# Seminar notes: a minibinder on the DUF4268 domain of a Crocinitomicaceae protein

Start with one phenylalanine. It sits on a helix of our target, a DUF4268 domain-containing protein from Crocinitomicaceae, and it offers an oily aromatic ring on a surface otherwise rich in acids. Any binder landing here has to satisfy both characters at once. The two chains were these.

Target sequence: MLSKEEKKNLRIEFWNKLEKQLENITNPHGSKVKWMNYNTSVKHLYFRMEADEEGARLCIDLQFPDDGIRSLYWEQFLEFNNILTEKFKDLIWIESFEHTNGKTVSRISVSKDGCHLWNRDDWDKMHLFLKINFKKLDEFWTEFGEVFVNLK

Starting binder, a 67-residue minibinder: DSDYTDEEIEAMIKQLFEEAREIFKQAKNSGDIPAAREQLRQIFRRIARLILILRYRRRRRRKLRSQ

That phenylalanine is the target's Phe80. Its helix also supplies Ile69, Leu72, Glu75, Gln76, Glu79, Ile83 and Glu86. A second helix adds Glu143, Phe144, Glu146 and Val147, and the tail beyond it brings in Leu151 and Lys152. The starting binder met this surface with two helices. Helix 1 contributed Phe17, Arg21 and Phe24. Helix 2 laid down a run of oily residues, among them Leu40, Phe44, Ile47, Ala48, Ile51 and Leu52, with the arginines Arg41, Arg55 and Arg58 reaching target acids.

A word of caution: both the structures and the verdicts on binding came out of a computer model judging interfaces it had itself predicted, and nothing was measured. Each candidate was compared with the reference, meaning the best design up to that point.

1. The first candidate carried three mutations: p.Arg21Ser, p.Phe44Gln and p.Leu52Ile. Predicted binding was essentially unchanged, and the reference stayed. Arg21, on helix 1, had touched the target's Val149 and hydrogen-bonded to the backbone of Asn150; Ser21 scarcely reached Asn150. Phe44, on helix 2, had covered Leu72, Tyr73, Gln76, Val149 and Leu151, whereas Gln44 kept only Gln76, with a hydrogen bond. Residue 52 moved from Phe80 to Ile83 and Phe144. Perhaps the losses and gains offset each other, but three mutations at once cannot show which mattered.

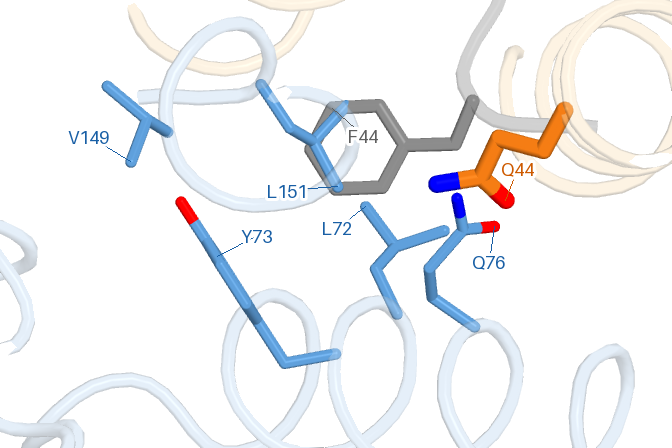
Binder mutation p.Phe44Gln, with the old side chain in gray, the new one in orange and the target's Leu72, Tyr73, Gln76, Val149 and Leu151 in blue. Dashes in these pictures mark polar contacts in a single prediction; only those that persist from model to model count as bonds in the text.

2. Next, p.Phe44Gln was made alone. Predicted binding was weaker, so the reference did not change. Phe44 had been a broad oily contact, and its backbone also hydrogen-bonded to the target's Gln76. For Gln44 the model settled on no reliable placement, so there were no new contacts to read. A plausible inference is that a polar side chain repaid too little of the oily surface lost against Leu72 and Leu151.

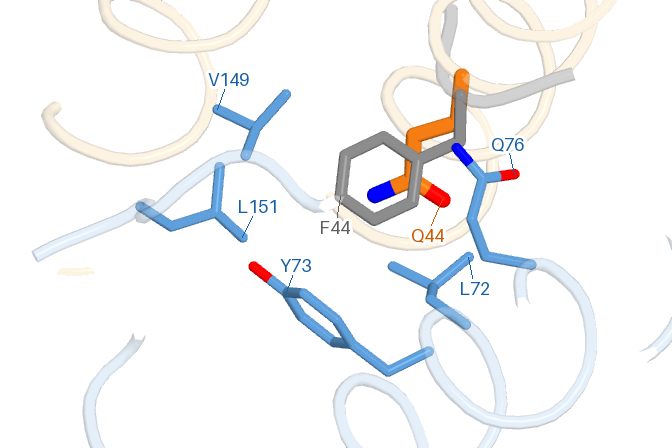
Binder mutation p.Phe44Gln laid onto the earlier design's pose, near the target's Leu72, Tyr73, Gln76, Val149 and Leu151.

3. The third candidate had p.Asp6Ile, near the start of helix 1. Predicted binding was weaker here too, and the reference was kept. Asp6 had no lasting contact with the target, and the model offered no trustworthy pose for Ile6. The contacts therefore do not explain the result. It is a reminder that a residue away from the interface can still move the prediction.

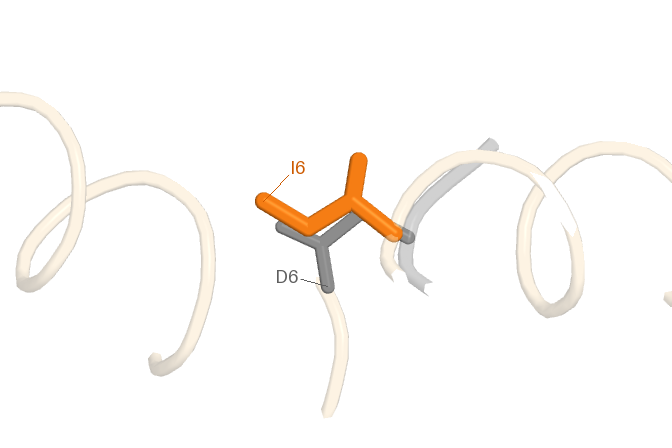
Binder mutation p.Asp6Ile, with no target residue close enough to be drawn.

4. Then came p.Ile33Val, p.Arg45Asn and p.Ala48Asp together, all on helix 2. Predicted binding was much weaker, and the reference held. Ile33 had rested on the target's Ile69, Arg45 had only grazed Gln76 and Glu79, and Ala48 had fitted against Glu79 and Phe80. The model could not place the replacements dependably. Asp48 would put a negative charge beside Glu79, so repulsion may have contributed, though the trio cannot be separated.

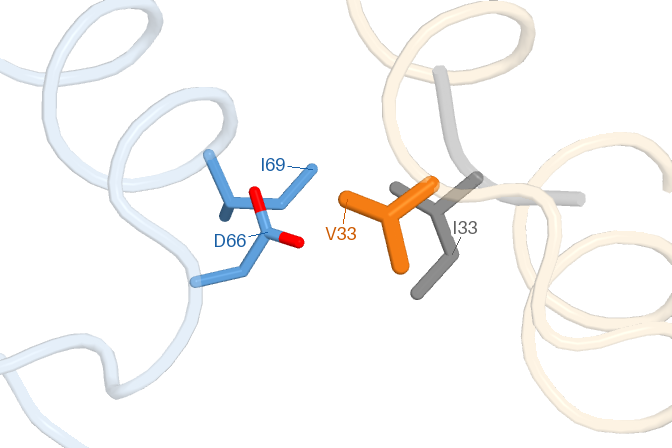
Binder mutation p.Ile33Val laid onto the earlier design's pose, near the target's Asp66 and Ile69.

5. This candidate combined p.Phe24Met on helix 1 with p.Leu40Asp and p.Arg58Lys on helix 2. Its predicted binding was much weaker, and it was set aside. Phe24 had covered the target's Ile69 and Leu151, Leu40 had met Leu72, and Arg58 had formed a salt bridge with Glu143. No replacement could be placed with confidence. Lysine keeps arginine's positive charge, but Asp40 exchanges an oily partner of Leu72 for a charged one, which may be part of the trouble.

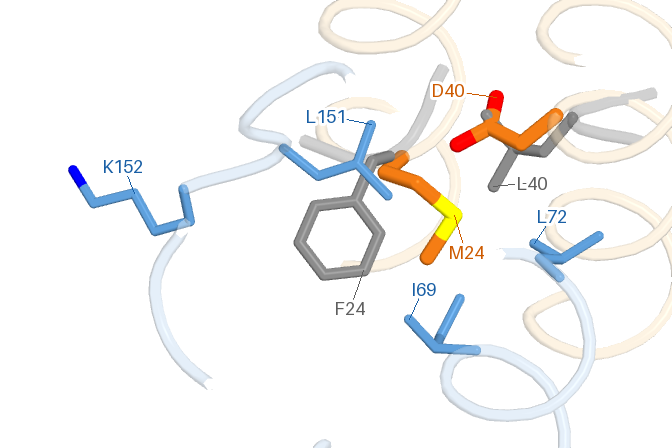
Binder mutations p.Phe24Met and p.Leu40Asp laid onto the earlier design's pose, near the target's Ile69, Leu72, Leu151 and Lys152.

6. Here p.Phe44Gln and p.Leu52Ile returned, now joined by p.Ala20Asn. Predicted binding was stronger, and this candidate became the reference. Ala20, on helix 1, had only brushed the target's Leu151; Asn20 hydrogen-bonded to that residue's backbone. Gln44 now lay against Leu151, while Ile52 kept Phe80 and added Ile83. Phe17 shifted from Glu146 and Val149 to Val147 and Asn150. The new polar contact from Asn20 may have helped, but no candidate tested that mutation alone.

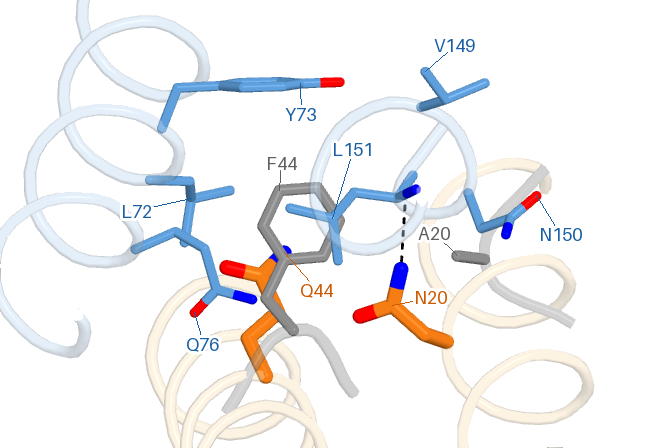
Binder mutations p.Phe44Gln and p.Ala20Asn, near the target's Leu72, Tyr73, Gln76, Val149, Asn150 and Leu151.

7. On that new background came p.Ile47Phe, p.Arg58Gln and p.Arg59Glu, all on helix 2. Predicted binding was much weaker, and the reference remained. Ile47 had lightly touched the target's Val147, Arg58 had no steady partner at this stage, and Arg59 had a salt bridge with Glu143. The new side chains had no dependable pose. Glu59 reverses the charge that had faced Glu143, so repulsion is a reasonable inference, with the bulk of Phe47 left as an open question.

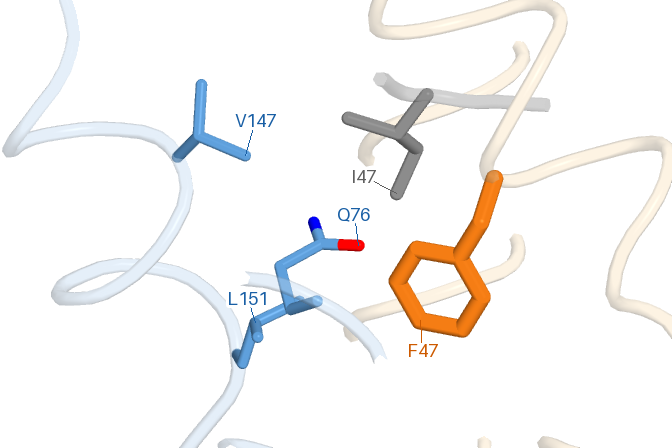
Binder mutation p.Ile47Phe laid onto the earlier design's pose, near the target's Gln76, Val147 and Leu151.

8. The next pair was p.Ile33Val and p.Arg45Lys. Predicted binding was weaker, and neither mutation was carried forward. Ile33 had covered the target's Gly68 and Ile69, but the smaller Val33 held no steady contact. Arg45 had paired with Glu79 through a salt bridge; Lys45 still lay against Glu79, yet the salt bridge was gone. Arg37 also lost its salt bridge with Glu75. Reduced oily contact at position 33 could have played a part, alongside the weakened charge pairing.

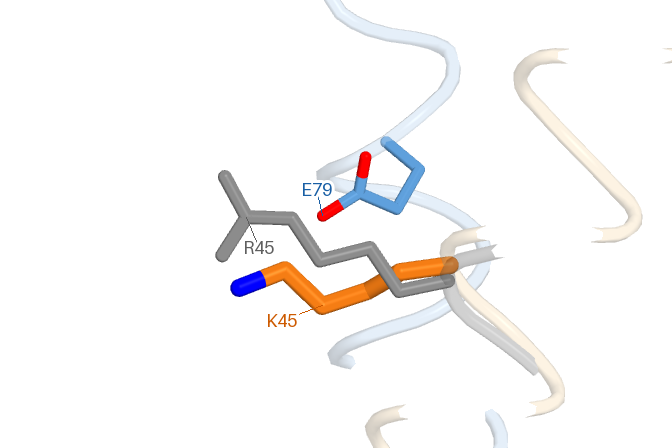
Binder mutation p.Arg45Lys, near the target's Glu79.

9. A single mutation followed, p.Asp32Gly, at the beginning of helix 2. Predicted binding was much stronger, and the candidate became the reference. Neither Asp32 nor Gly32 had a steady contact with the target. Elsewhere, Phe17 regained Glu146, Arg41 hydrogen-bonded to Gln76 and Ile47 settled on Val147, while Arg59 lost its salt bridge with Glu143. These shifts do not fully explain so large a change. One tentative inference is that removing a negative charge suits an acidic target.

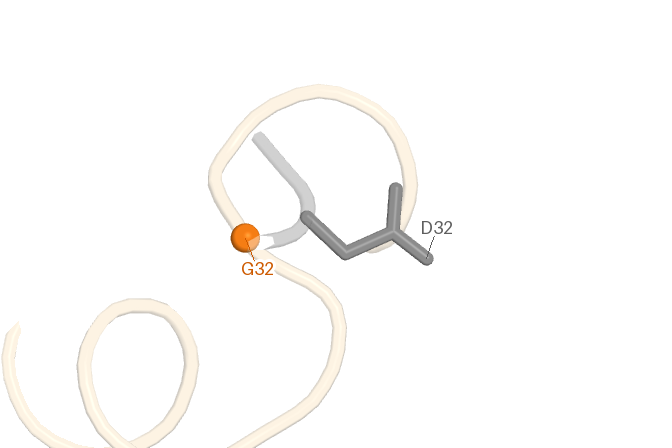
Binder mutation p.Asp32Gly, with no target residue close enough to be drawn.

10. Now p.Phe17Leu, p.Ile47Ala and p.Ala48Asn were made together. Predicted binding was much weaker, and the reference stood. Phe17, on helix 1, had covered the target's Glu146, Val147 and Asn150; Ile47 had rested on Val147; Ala48 had fitted against Glu79 and Phe80. None of the new residues received a reliable pose. Leu17 and Ala47 are both smaller than what they replaced, so lost oily contact around Val147 is a fair guess, without dividing the blame.

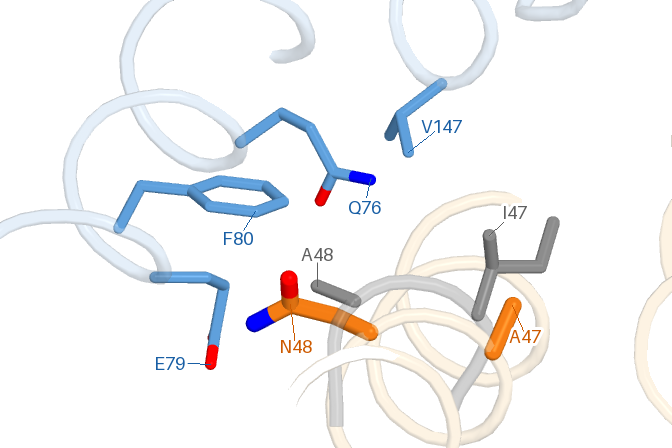
Binder mutations p.Ala48Asn and p.Ile47Ala laid onto the earlier design's pose, near the target's Gln76, Glu79, Phe80 and Val147.

11. The eleventh candidate joined p.Lys28Tyr on helix 1 to p.Arg55Ala on helix 2. Predicted binding was stronger, and both mutations entered the reference. Residue 28 had no steady contact before or after. Arg55 had touched the target's Ile83 and Phe144 and formed a salt bridge with Glu86; Ala55 kept only Phe144. Meanwhile Tyr56 gained a hydrogen bond to Glu86, and Arg58 a salt bridge with Glu143. Those neighbours may have made up for the lost arginine, but the effect of Tyr28 was not isolated.

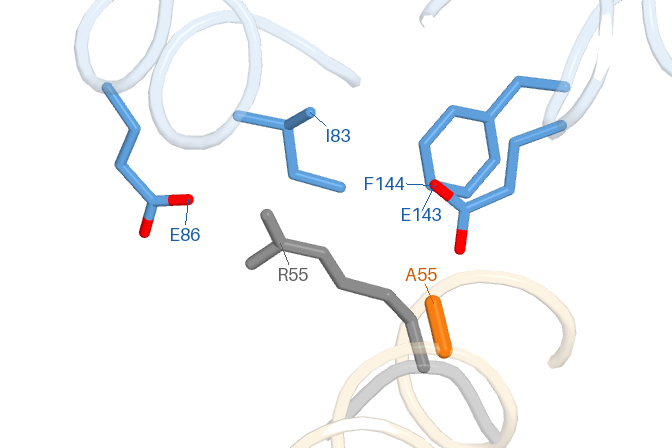
Binder mutation p.Arg55Ala, near the target's Ile83, Glu86, Glu143 and Phe144.

12. One mutation, p.Arg37Pro, was tried on helix 2. It gave weaker predicted binding, and the reference was retained. Arg37 had hydrogen-bonded to the target's Gly68 backbone and to Ser71, lain against Leu72 and formed a salt bridge with Glu75. Pro37 merely grazed Leu72. Arg41 also lost its hydrogen bond to Gln76 and its salt bridge with Glu79. Proline has no charge to offer Glu75, which probably accounts for some of the loss.

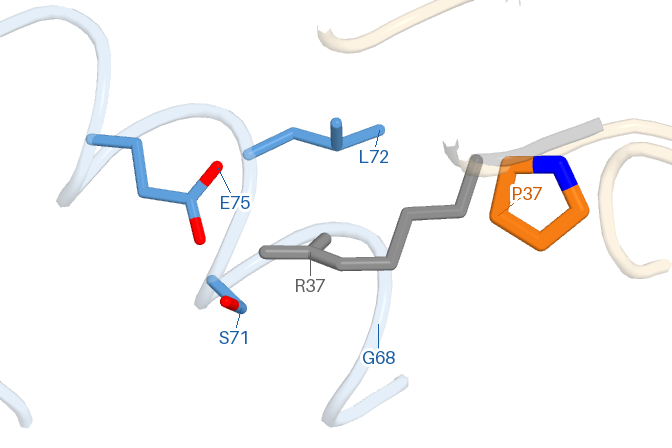
Binder mutation p.Arg37Pro, near the target's Gly68, Ser71, Leu72 and Glu75.

13. With p.Phe24Ile and p.Ile51Ala, predicted binding was about the same, and the reference was not replaced. Phe24 had covered the target's Ile69 and Lys152; Ile24 met Leu72 and Lys152. Ala51 kept Phe144 but gave up Glu146 and Val147. Arg21 gained Lys152 and a hydrogen bond to the Asn150 backbone, and Ile33 gained Gly68, while Arg41 lost its contacts with Glu75, Gln76 and Glu79 apart from the Glu75 salt bridge. Isoleucine is still oily, which may be why the exchange cost little.

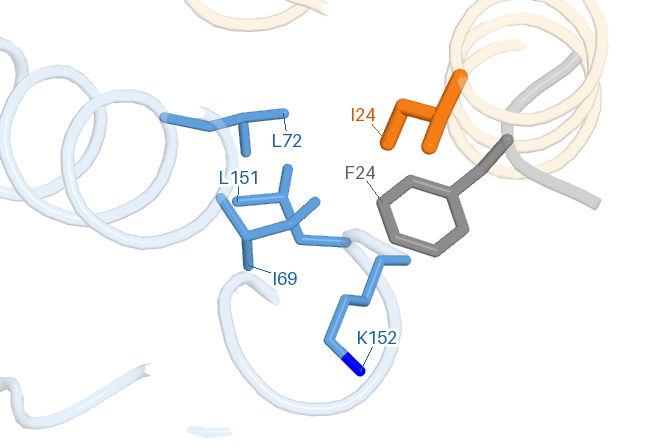
Binder mutation p.Phe24Ile, near the target's Ile69, Leu72, Leu151 and Lys152.

14. Three mutations came next: p.Phe17Leu, p.Phe24Tyr and p.Arg41Thr. Predicted binding was much weaker, and the reference survived. Phe17 had covered the target's Val147 and Asn150, but Leu17 only skimmed Asn150. Tyr24 held on to Ile69 and Lys152. Arg41 had formed salt bridges with Glu75 and Glu79 and a hydrogen bond to Gln76; Thr41 just grazed Leu72. An uncharged threonine cannot pair with those acids, a likely contributor, though Leu17 may share responsibility.

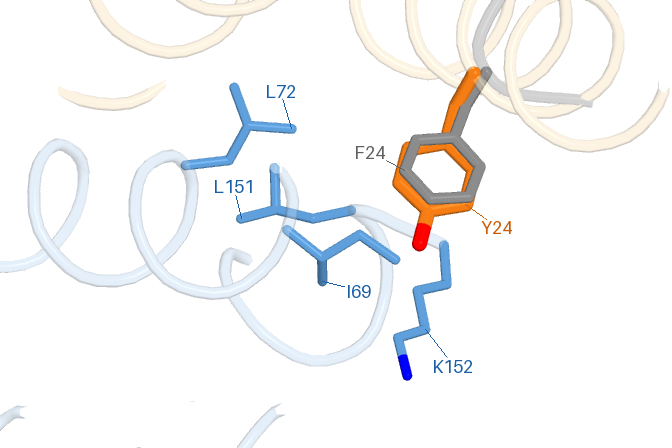
Binder mutation p.Phe24Tyr, near the target's Ile69, Leu72, Leu151 and Lys152.

15. Again p.Phe24Ile appeared, this time beside p.Gln42Ala. Predicted binding was about level with the reference, which stayed in place. Ile24 once more met the target's Leu72 and Lys152 instead of Ile69 and Lys152. Residue 42 had no steady contact in either form. The gains by Arg21 and Ile33 and the losses by Arg41 matched those seen with p.Ile51Ala, so they probably follow from p.Phe24Ile, the mutation common to both candidates.

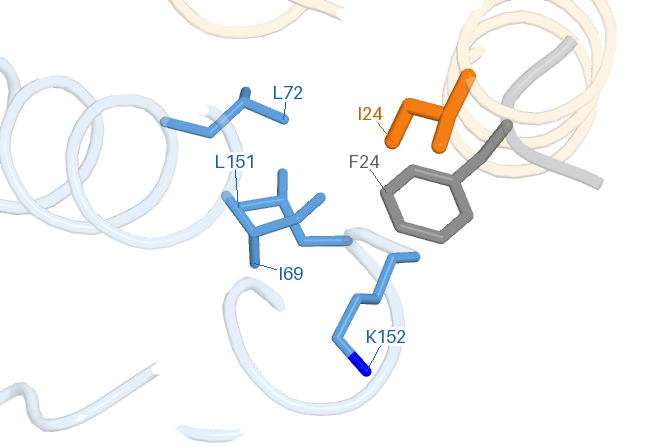
Binder mutation p.Phe24Ile, near the target's Ile69, Leu72, Leu151 and Lys152.

16. This candidate brought p.Asn20Gln, p.Ile51Ala and p.Tyr56Glu. Predicted binding was weaker, and the reference was left alone. Asn20 had hydrogen-bonded to the backbone of the target's Leu151; Gln20 touched Leu151 without that bond. Ala51 again kept only Phe144. Tyr56 had hydrogen-bonded to Glu86, and Glu56 had no steady contact. Arg41 also lost its salt bridge with Glu75. Two like charges at Glu56 and Glu86 would be expected to repel, but the three mutations remain entangled.

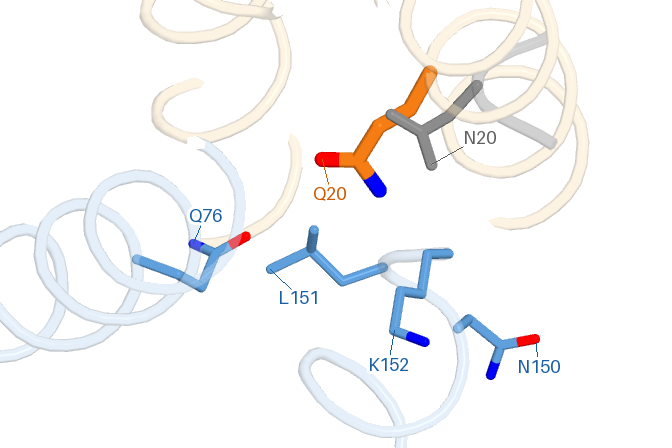
Binder mutation p.Asn20Gln, near the target's Gln76, Asn150, Leu151 and Lys152.

17. Finally, p.Ile52Leu reversed an earlier change on helix 2. Predicted binding did not differ appreciably, and the reference kept its isoleucine. Both Ile52 and Leu52 covered the target's Phe80 and Ile83. Ile33 gained Gly68, Ile51 gained Phe80 and Arg58 touched Glu143, while Tyr56 lost its hydrogen bond to Glu86. The two side chains are equally oily and the same size, consistent with so small a difference.

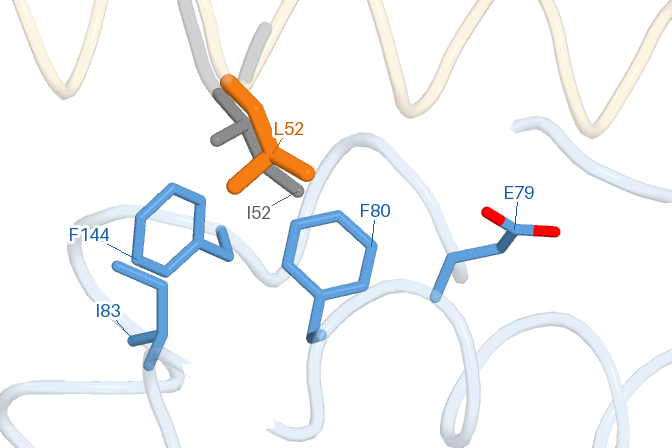
Binder mutation p.Ile52Leu, near the target's Glu79, Phe80, Ile83 and Phe144.

The best design overall was therefore the candidate from paragraph 11, carrying p.Ala20Asn, p.Lys28Tyr, p.Asp32Gly, p.Phe44Gln, p.Leu52Ile and p.Arg55Ala. Its predicted binding was much stronger than the starting design's.

Final binder sequence: DSDYTDEEIEAMIKQLFEENREIFKQAYNSGGIPAAREQLRQIQRRIARLIIILAYRRRRRRKLRSQ

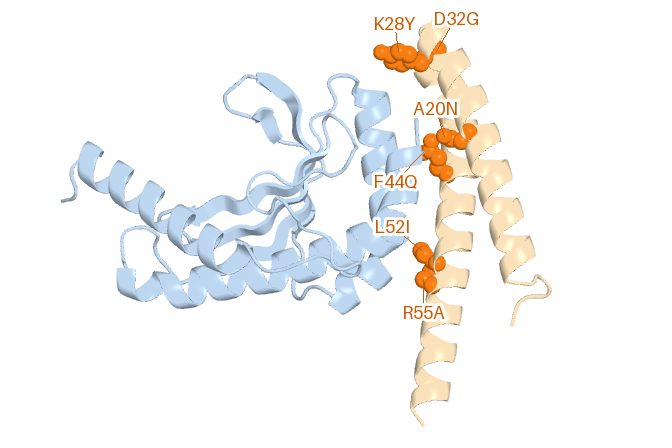
The whole final complex, with the target in pale blue, the binder in pale orange and the side chains that differ from the start as orange spheres.

So what does this target want? The predictions favor an oily core on the binder flanked by positive charge. On helix 1, Phe17 covered the target's Val147 and Asn150, and both candidates with leucine there fared much worse, though always with other mutations. Position 24 tolerated isoleucine as well as phenylalanine. On helix 2, Leu40, Ile47, Ala48, Ile51 and residue 52 faced the oily patches around Leu72, Phe80, Phe144 and Val147. Isoleucine and leucine were interchangeable at 52, while 48 seems to call for something small and uncharged: aspartate and asparagine both appeared in much weaker candidates, again in company.

Around that core, the predictions favor arginines facing the target's acids: Arg37 and Arg41 toward Glu75, Arg41 and Arg45 toward Glu79, and Arg58 and Arg59 toward Glu143. Arg37 has the clearest support, since proline alone weakened predicted binding. Not every arginine was needed, because Ala55 was accepted alongside Tyr28. Asn20 looks useful for its hydrogen bond to the Leu151 backbone, but it was never tested alone.

What to avoid, on these predictions, is negative charge facing the acids and the loss of oily bulk near Val147. Context matters too: Gln44 weakened the starting design by itself, yet belonged to a stronger combination. And Gly32, the clearest single gain, touched nothing on the target, so positions outside the interface deserve a look as well. Whether any of these designs truly binds remains unknown.